# Substitutions in a minibinder against a Methanobrevibacter ferritin/DPS protein

The surface that the binder covered was a largely helical face of a ferritin/DPS domain-containing protein from Methanobrevibacter sp., with aromatic and aliphatic side chains lying among acidic residues and lysines. The starting design, a 79-residue minibinder, met it with its first and third helices. All structures and binding effects described here are computed predictions, and they may be mistaken.

Target sequence: MRISDATYKQMNNLATLCFDANAIFDNLAYNLDYHYYNRIGKIVHLNIAHIMPEWADLITDQMLLLGGRPTRGAIGEYQEDIKDLKDIFYKILETMFNIRKNCSELIETADLNEDDEVRIFGEDFLKLINPFIKQSEEWLNAIEIMSANDLNIHIEEYTNFITK

Starting binder sequence: SLTFAERAAHRRQFAAELKERSRQAPSGHEEIAEDLIRHYVREKGMPDEPSVEVMKAIARVIVRNAEKAAAERRRLGLN

Predicted starting complex, target first:
Amino acid sequence: MRISDATYKQMNNLATLCFDANAIFDNLAYNLDYHYYNRIGKIVHLNIAHIMPEWADLITDQMLLLGGRPTRGAIGEYQEDIKDLKDIFYKILETMFNIRKNCSELIETADLNEDDEVRIFGEDFLKLINPFIKQSEEWLNAIEIMSANDLNIHIEEYTNFITK
Amino acid sequence: SLTFAERAAHRRQFAAELKERSRQAPSGHEEIAEDLIRHYVREKGMPDEPSVEVMKAIARVIVRNAEKAAAERRRLGLN
């Protein structure tokens, strides 16, 4: 393959984290729907959870292009009933920062090993993450000034960074 | 290591304490937030970079709102 072993391992780990994030966010969407925050739940399901496999595909496509064979790592089981909107938004943020941290590690590893195609890919991938972090911050600000039920009703007014 | 529920409880405590300190202070809200983040990292066992980044995100929201509130009080001639 036309990438170093260290860079390959980091790429495969980042793809695994995206598949893991899909599982995390689907569980959050189930909790939102179950607790009657259906408008927020729809956005989390369609605009966050369903995007994670697309991010994983970008990574695995790049690996295949460079002659590396992607493999599926283990992902977690996510069964907690998280109903507090602040905790849900904290979990989204935490997950996005974990992906961002691992993307930054990929960029650093690629740079140290002169894997320029992967370094450039990682920099472009990093740009995908920031709108989701900013969106979560906007929702955290909104929940400080209104009830959970009011936020669910008006969620579109507070969803400005992650759209189709 | 800490569970998500334990980290979430620490984050709620952090947010509440930062809000109170920021409400009492006329300025210096960023320094207050930085000092409090260091306390939670050192004393409360918030050990990983994603957890620290979440606290920083919470702080950005709280500090921004505190700065807006302080500026509005000055505009209205209140203390």

Every substitution was in the binder. Each variant was built on, and compared with, the current lead, initially the starting design.

## Glu53Tyr + Val54Arg

Glu53Tyr + Val54Arg gave a large predicted loss. In helix 3, Glu53 had rested against target Phe97, and Val54 against target Leu93 and Glu94. The variant could not be placed reliably. A long, charged arginine may have fitted the valine's site badly, though the tyrosine could also have contributed.

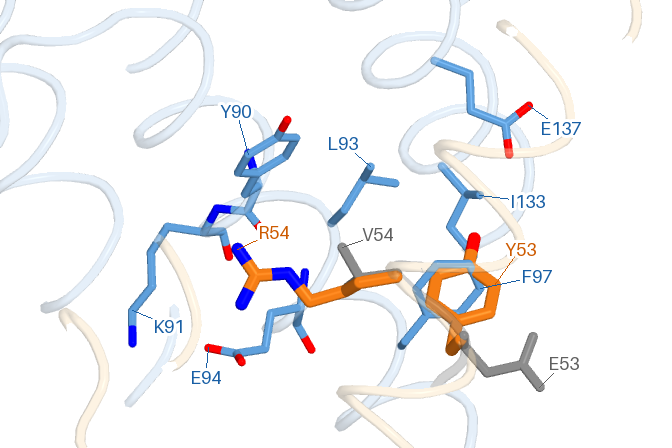
Val54Arg and Glu53Tyr overlaid on the earlier pose near target Leu93, Glu94 and Phe97, with old side chains gray, new ones orange and target residues blue. In every panel, a dashed line is a polar contact in that particular model; a bond that most other predictions lack is treated as absent in the text.

## Ala15Phe

Ala15Phe was a much poorer predicted binder. This helix 1 alanine had made no consistent contact with the target, and the variant had no dependable binding mode. Perhaps there was no room for a ring, but the contacts did not establish a cause.

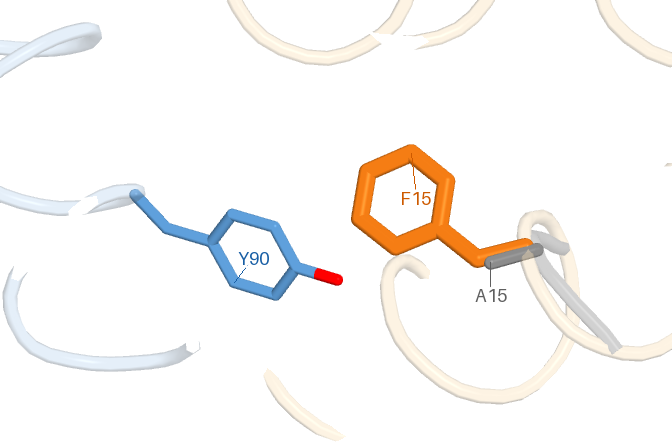
Ala15Phe overlaid on the earlier pose, with target Tyr90.

## Lys19Leu + Glu49Gln + Ile58Gln

The predicted effect of Lys19Leu + Glu49Gln + Ile58Gln was strongly negative. Lys19, in helix 1, had formed a salt bridge with target Glu144, while Glu49 and Ile58, in helix 3, had touched target Lys101 and Tyr90, respectively. The variant's placement was uncertain, and removing two charges could not be separated from making a hydrophobic contact polar.

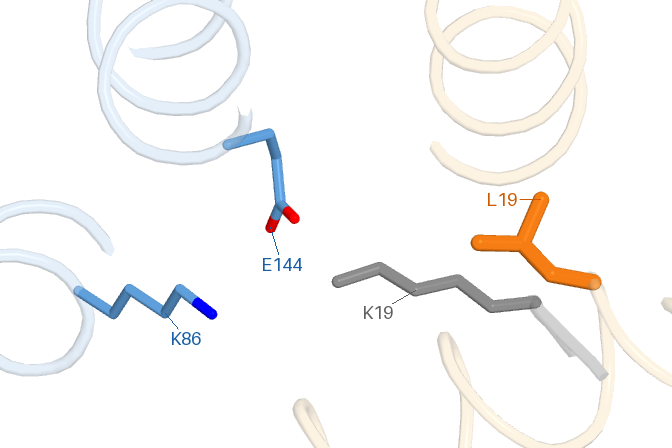
Lys19Leu overlaid on the earlier pose, with target Lys86 and Glu144.

## Ala57Thr

Ala57Thr brought a predicted gain. The helix 3 alanine had contacted only target Glu137, whereas threonine also reached target Leu93, so its short branch probably filled a little spare space. This variant became the current lead.

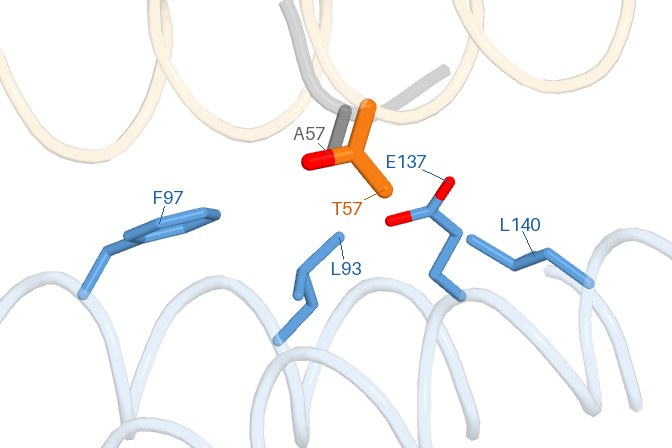
Ala57Thr with target Leu93, Phe97, Glu137 and Leu140.

## Arg12Leu

With Arg12Leu, the design was expected to be a far weaker binder. The helix 1 arginine had formed a salt bridge with target Asp87, and leucine found no lasting partner. That charge pair appeared to be an important anchor.

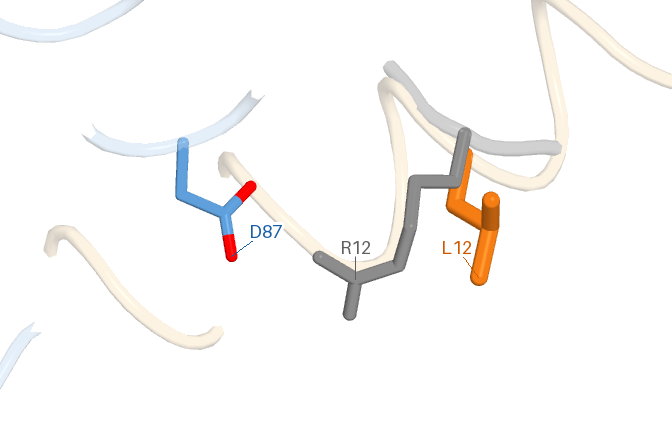
Arg12Leu with target Asp87.

## Ala8Lys

Ala8Lys produced a predicted loss. Alanine, in helix 1, had only grazed target Asp87. Lysine lay against it and made a salt bridge, but binder Phe4 lost its own contact there. With binder Arg12 already serving that carboxylate, another positive charge may have offered too little to offset the disturbance.

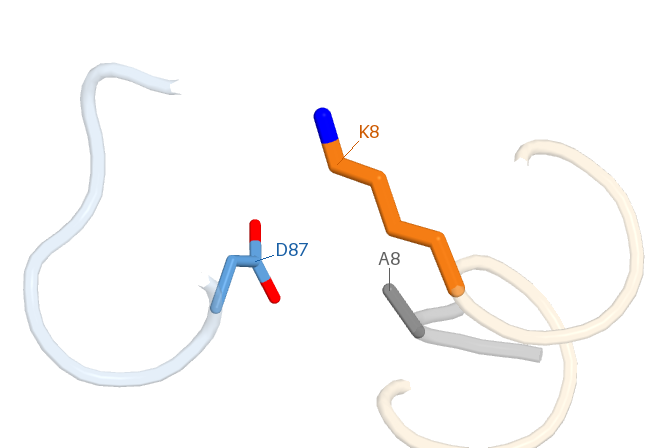
Ala8Lys with target Asp87.

## Glu53Met + Ile58Met + Val61Ala

Glu53Met + Ile58Met + Val61Ala made a much poorer predicted binder. The methionines kept the existing contacts, position 53 with target Phe97 and position 58 with target Tyr90. Val61, further along helix 3, had leaned on target Leu140 and Asn141, but alanine merely brushed Asn141. Lost packing was a plausible cause, although it was not tested alone.

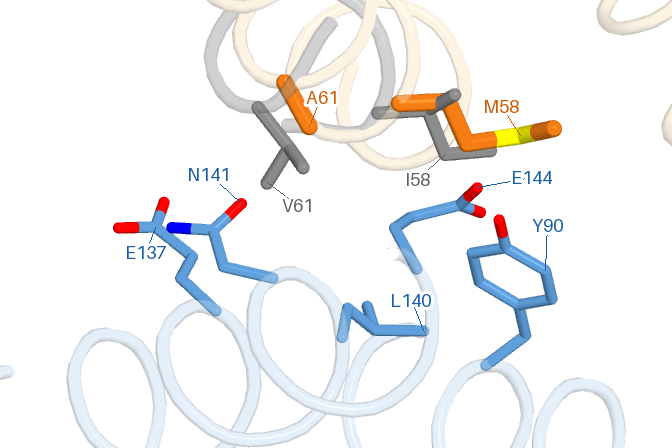
Val61Ala and Ile58Met with target Tyr90, Leu140 and Asn141.

## Arg7Lys + Arg11Phe + Val61Ile

For Arg7Lys + Arg11Phe + Val61Ile, the predicted effect was strongly positive. In helix 1, Lys7 retained the salt bridge to target Glu94 without the arginine's closeness to the positive target Lys91. Phe11 gave up another bridge to Glu94 but stayed against target Tyr90, and Ile61 kept target Leu140 and Asn141 with a larger side chain.

Elsewhere, binder Phe4 gained contact with Tyr90 and binder Ala8 settled against target Asp87, although binder Asp48 came near the like-charged Glu94. Better nonpolar packing and less repulsion at Lys91 could both have helped, with no single substitution isolated. All three were carried forward.

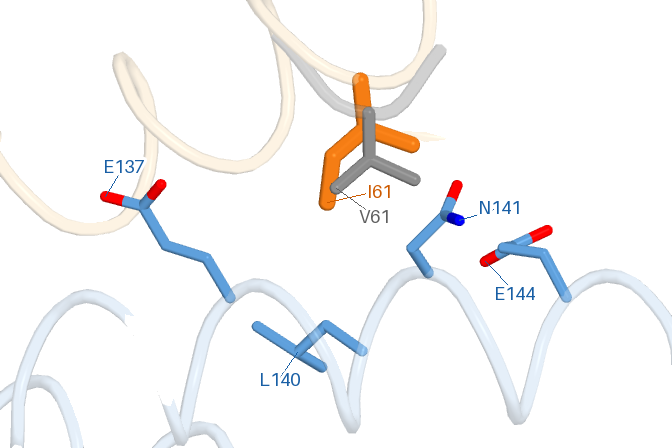
Val61Ile with target Glu137, Leu140, Asn141 and Glu144.

## Asp48Glu + Ser51Thr

Asp48Glu + Ser51Thr was expected to be a stronger binder. Loop residue Asp48 had sat near target Glu94, whereas glutamate made no persistent target contact. At nearby position 51 in helix 3, serine's faint contact with Glu94 became a hydrogen bond from threonine. Either the eased repulsion or the new bond could have been responsible, and both substitutions joined the current lead.

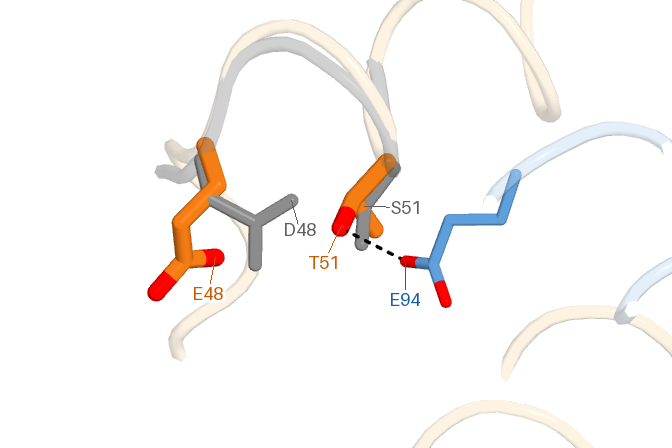
Ser51Thr and Asp48Glu with target Glu94.

## Arg60Asn

Arg60Asn led to a predicted loss. The helix 3 arginine had paired with target Glu137, and the shorter, neutral asparagine held no regular contact. Binder Pro50 picked up target Glu94, apparently too little to replace the salt bridge.

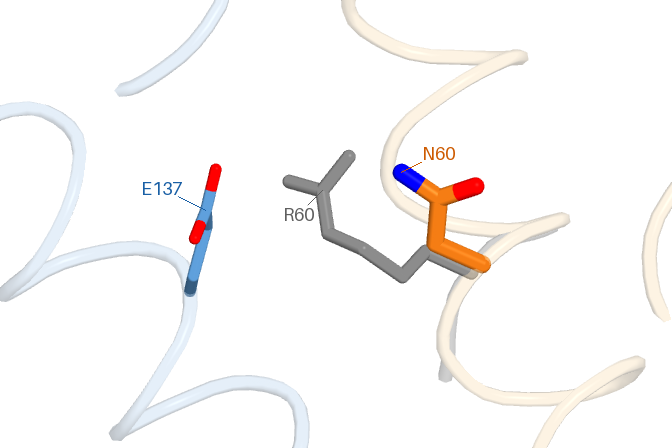
Arg60Asn with target Glu137.

## Pro50Trp

The predicted effect of Pro50Trp was strongly negative. Proline, near the start of helix 3, had nestled against target Phe97, Asn98 and Lys101. Tryptophan exchanged Lys101 for target Glu94, while binder Glu49 gained a salt bridge to Lys101. Proline's compact shape and backbone restraint may have mattered more than added bulk.

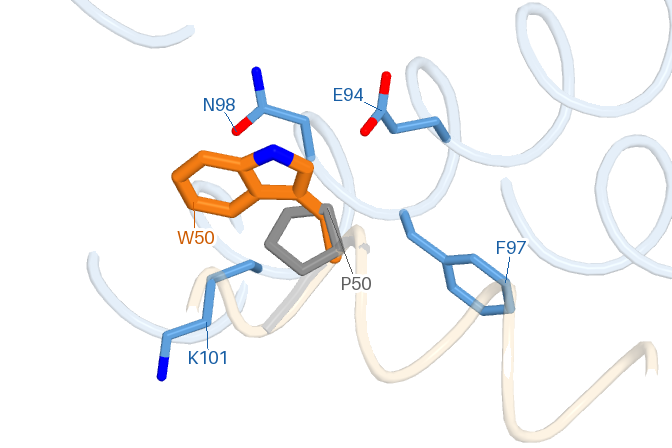
Pro50Trp with target Glu94, Phe97, Asn98 and Lys101.

## Phe4Asp + Ala8Lys + Pro50Phe

A large predicted loss followed Phe4Asp + Ala8Lys + Pro50Phe. In helix 1, Phe4 had spanned target Ile82, Asp87, Tyr90 and Lys91. Aspartate traded that packing for a salt bridge to Lys91 and, like binder Glu48, lay near the negative target Glu94. Lys8 stayed against Asp87 and bridged to target Glu80, while Phe50 swapped target Lys101 for Glu94. The new charge pairs seemed a poor exchange, though blame could not be apportioned.

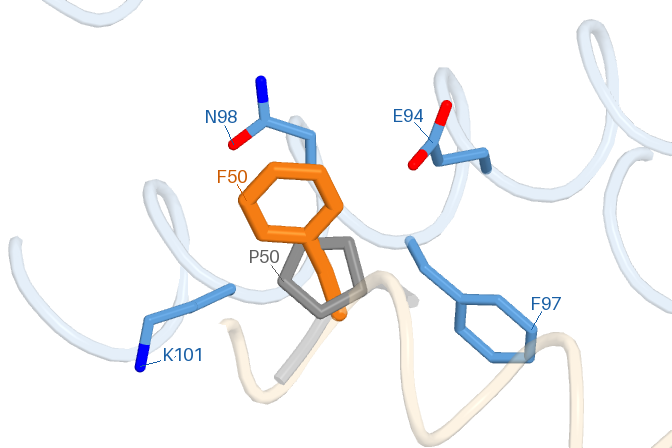
Pro50Phe with target Glu94, Phe97, Asn98 and Lys101.

## Lys19Ile

Lys19Ile was a poorer predicted binder. Isoleucine lost the salt bridge to target Glu144 without finding another partner, and binder Pro50 slipped off target Lys101. The bridge was probably worth more than the cost of placing lysine near target Lys86.

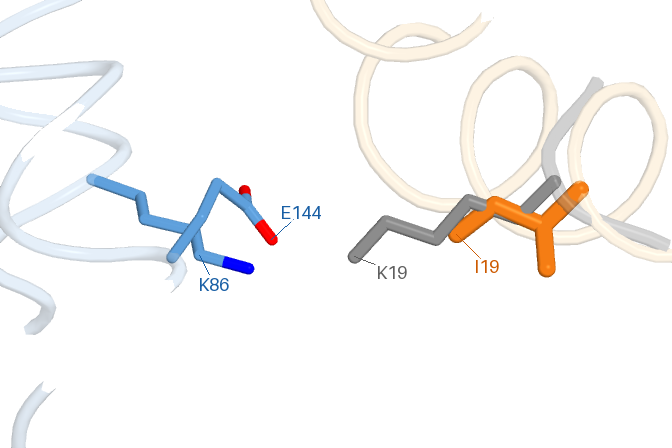
Lys19Ile with target Lys86 and Glu144.

## Phe11Leu + Glu49Gly + Pro50Ala

Phe11Leu + Glu49Gly + Pro50Ala had a negative predicted effect. Leu11 still met target Tyr90, but Gly49 scarcely reached target Lys101, and Ala50 left Lys101 for target Glu94. The smaller side chain at 11, thinner contact with Lys101 or a looser start to helix 3 might each have contributed.

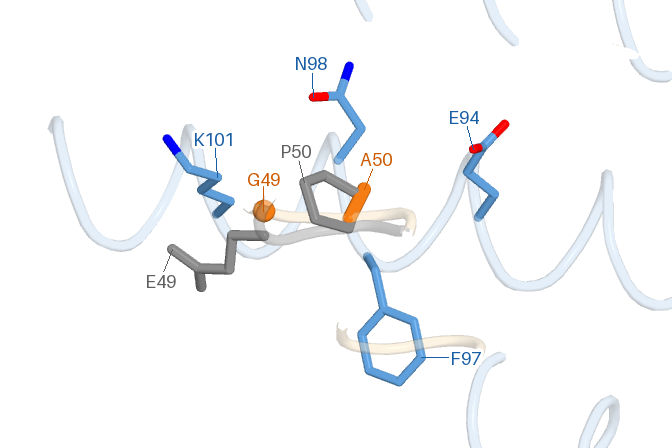
Pro50Ala and Glu49Gly with target Glu94, Phe97, Asn98 and Lys101.

## Val54Trp

The Val54Trp variant was expected to be a much weaker binder. In the current lead, valine sat among target Tyr90, Leu93 and Glu94. Tryptophan left no credible bound arrangement, suggesting that the site could not accommodate so large a ring.

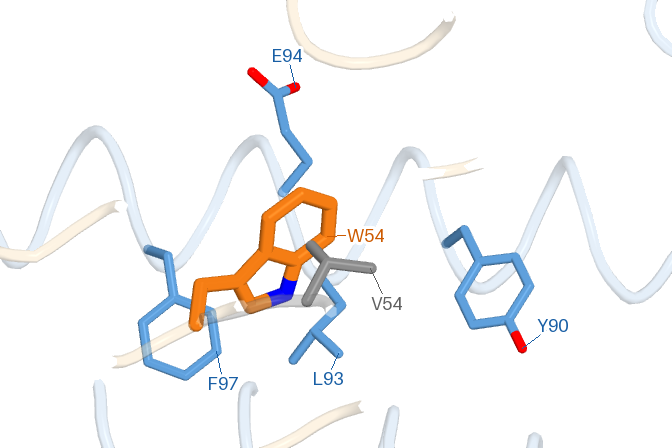
Val54Trp overlaid on the earlier pose, with target Tyr90, Leu93, Glu94 and Phe97.

## Arg60Met

Arg60Met came out as a predicted loss. Methionine reached target Glu137 but could not form arginine's salt bridge, and binder Pro50 shifted from target Lys101 to Glu94. Taken with the asparagine variant, this suggested that position 60 needed charge as well as length.

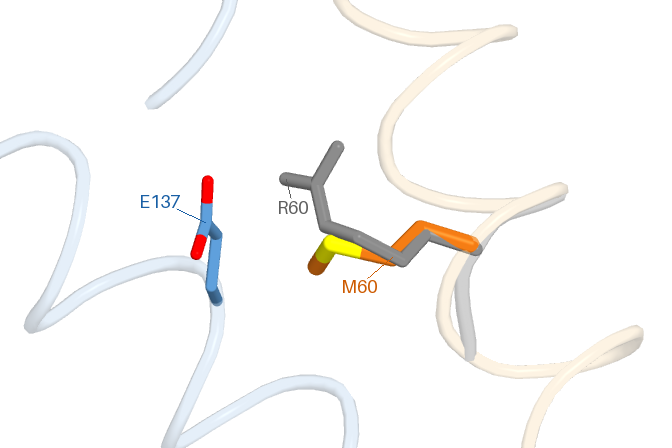
Arg60Met with target Glu137.

## Phe11Met + Ala15Asn + Lys19Asn

Phe11Met + Ala15Asn + Lys19Asn gave a poorer predicted binder. Met11 remained against target Tyr90. Asn15 replaced alanine's glancing contact with hydrogen bonds to Tyr90 and target Glu144, and Asn19 turned the Glu144 salt bridge into a hydrogen bond. Binder Val54 gained target Phe97, while binder Pro50 again traded target Lys101 for Glu94. Neutral hydrogen bonds apparently did not make up for the combined loss of a ring and a charge.

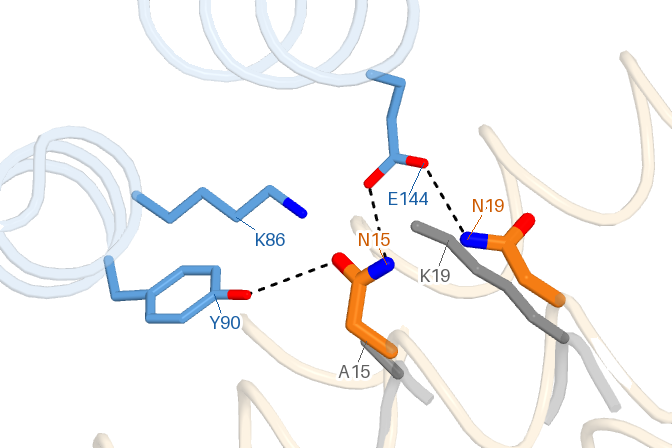
Ala15Asn and Lys19Asn with target Lys86, Tyr90 and Glu144.

## Val54Ser

Val54Ser resulted in a large predicted loss. Valine's contacts with target Tyr90, Leu93 and Glu94 gave way to an uncertain placement of the binder. Since small, polar serine fared badly just as bulky tryptophan had, the site probably required both nonpolar character and a close match in size.

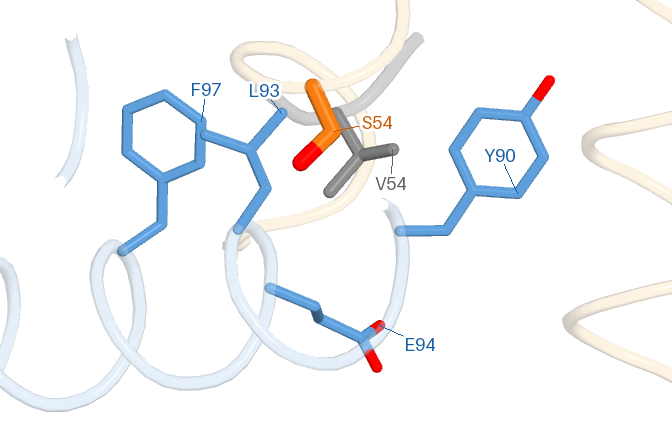
Val54Ser overlaid on the earlier pose, with target Tyr90, Leu93, Glu94 and Phe97.

## The final design and what the target wants

The best design carried Arg7Lys + Arg11Phe + Asp48Glu + Ser51Thr + Ala57Thr + Val61Ile. It was a far better predicted binder than the start, with a confidently modelled interface.

Final binder sequence: SLTFAEKAAHFRQFAAELKERSRQAPSGHEEIAEDLIRHYVREKGMPEEPTVEVMKTIARIIVRNAEKAAAERRRLGLN

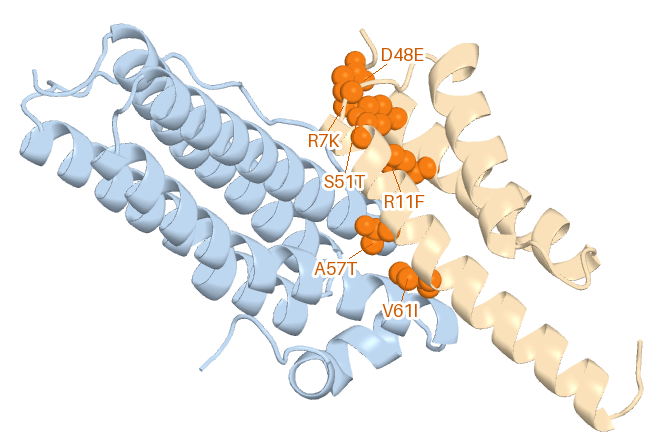
The final complex, with the target pale blue, the binder pale orange and side chains that differ from the start as orange spheres.

The predictions favored closely fitted packing around target Tyr90, Leu93 and Phe97. Binder Val54 suited this centre, with Thr57 extending the contact and Pro50 fitting beside Phe97. Phenylalanines at 4 and 11 and isoleucines at 58 and 61 completed the nonpolar surface, although these positions were only varied in combinations.

Around that centre, the predictions favored positive binder residues facing target carboxylates: Arg12 with Asp87, Lys19 with Glu144 and Arg60 with Glu137. Target Glu94 was well served by binder Lys7 and Thr51, with no binder acid close by. They disfavored neutralizing the charges at 12, 19 or 60, placing large rings at 15, 50 or 54, making position 54 small and polar, and adding a lysine at 8, even though it formed a new salt bridge.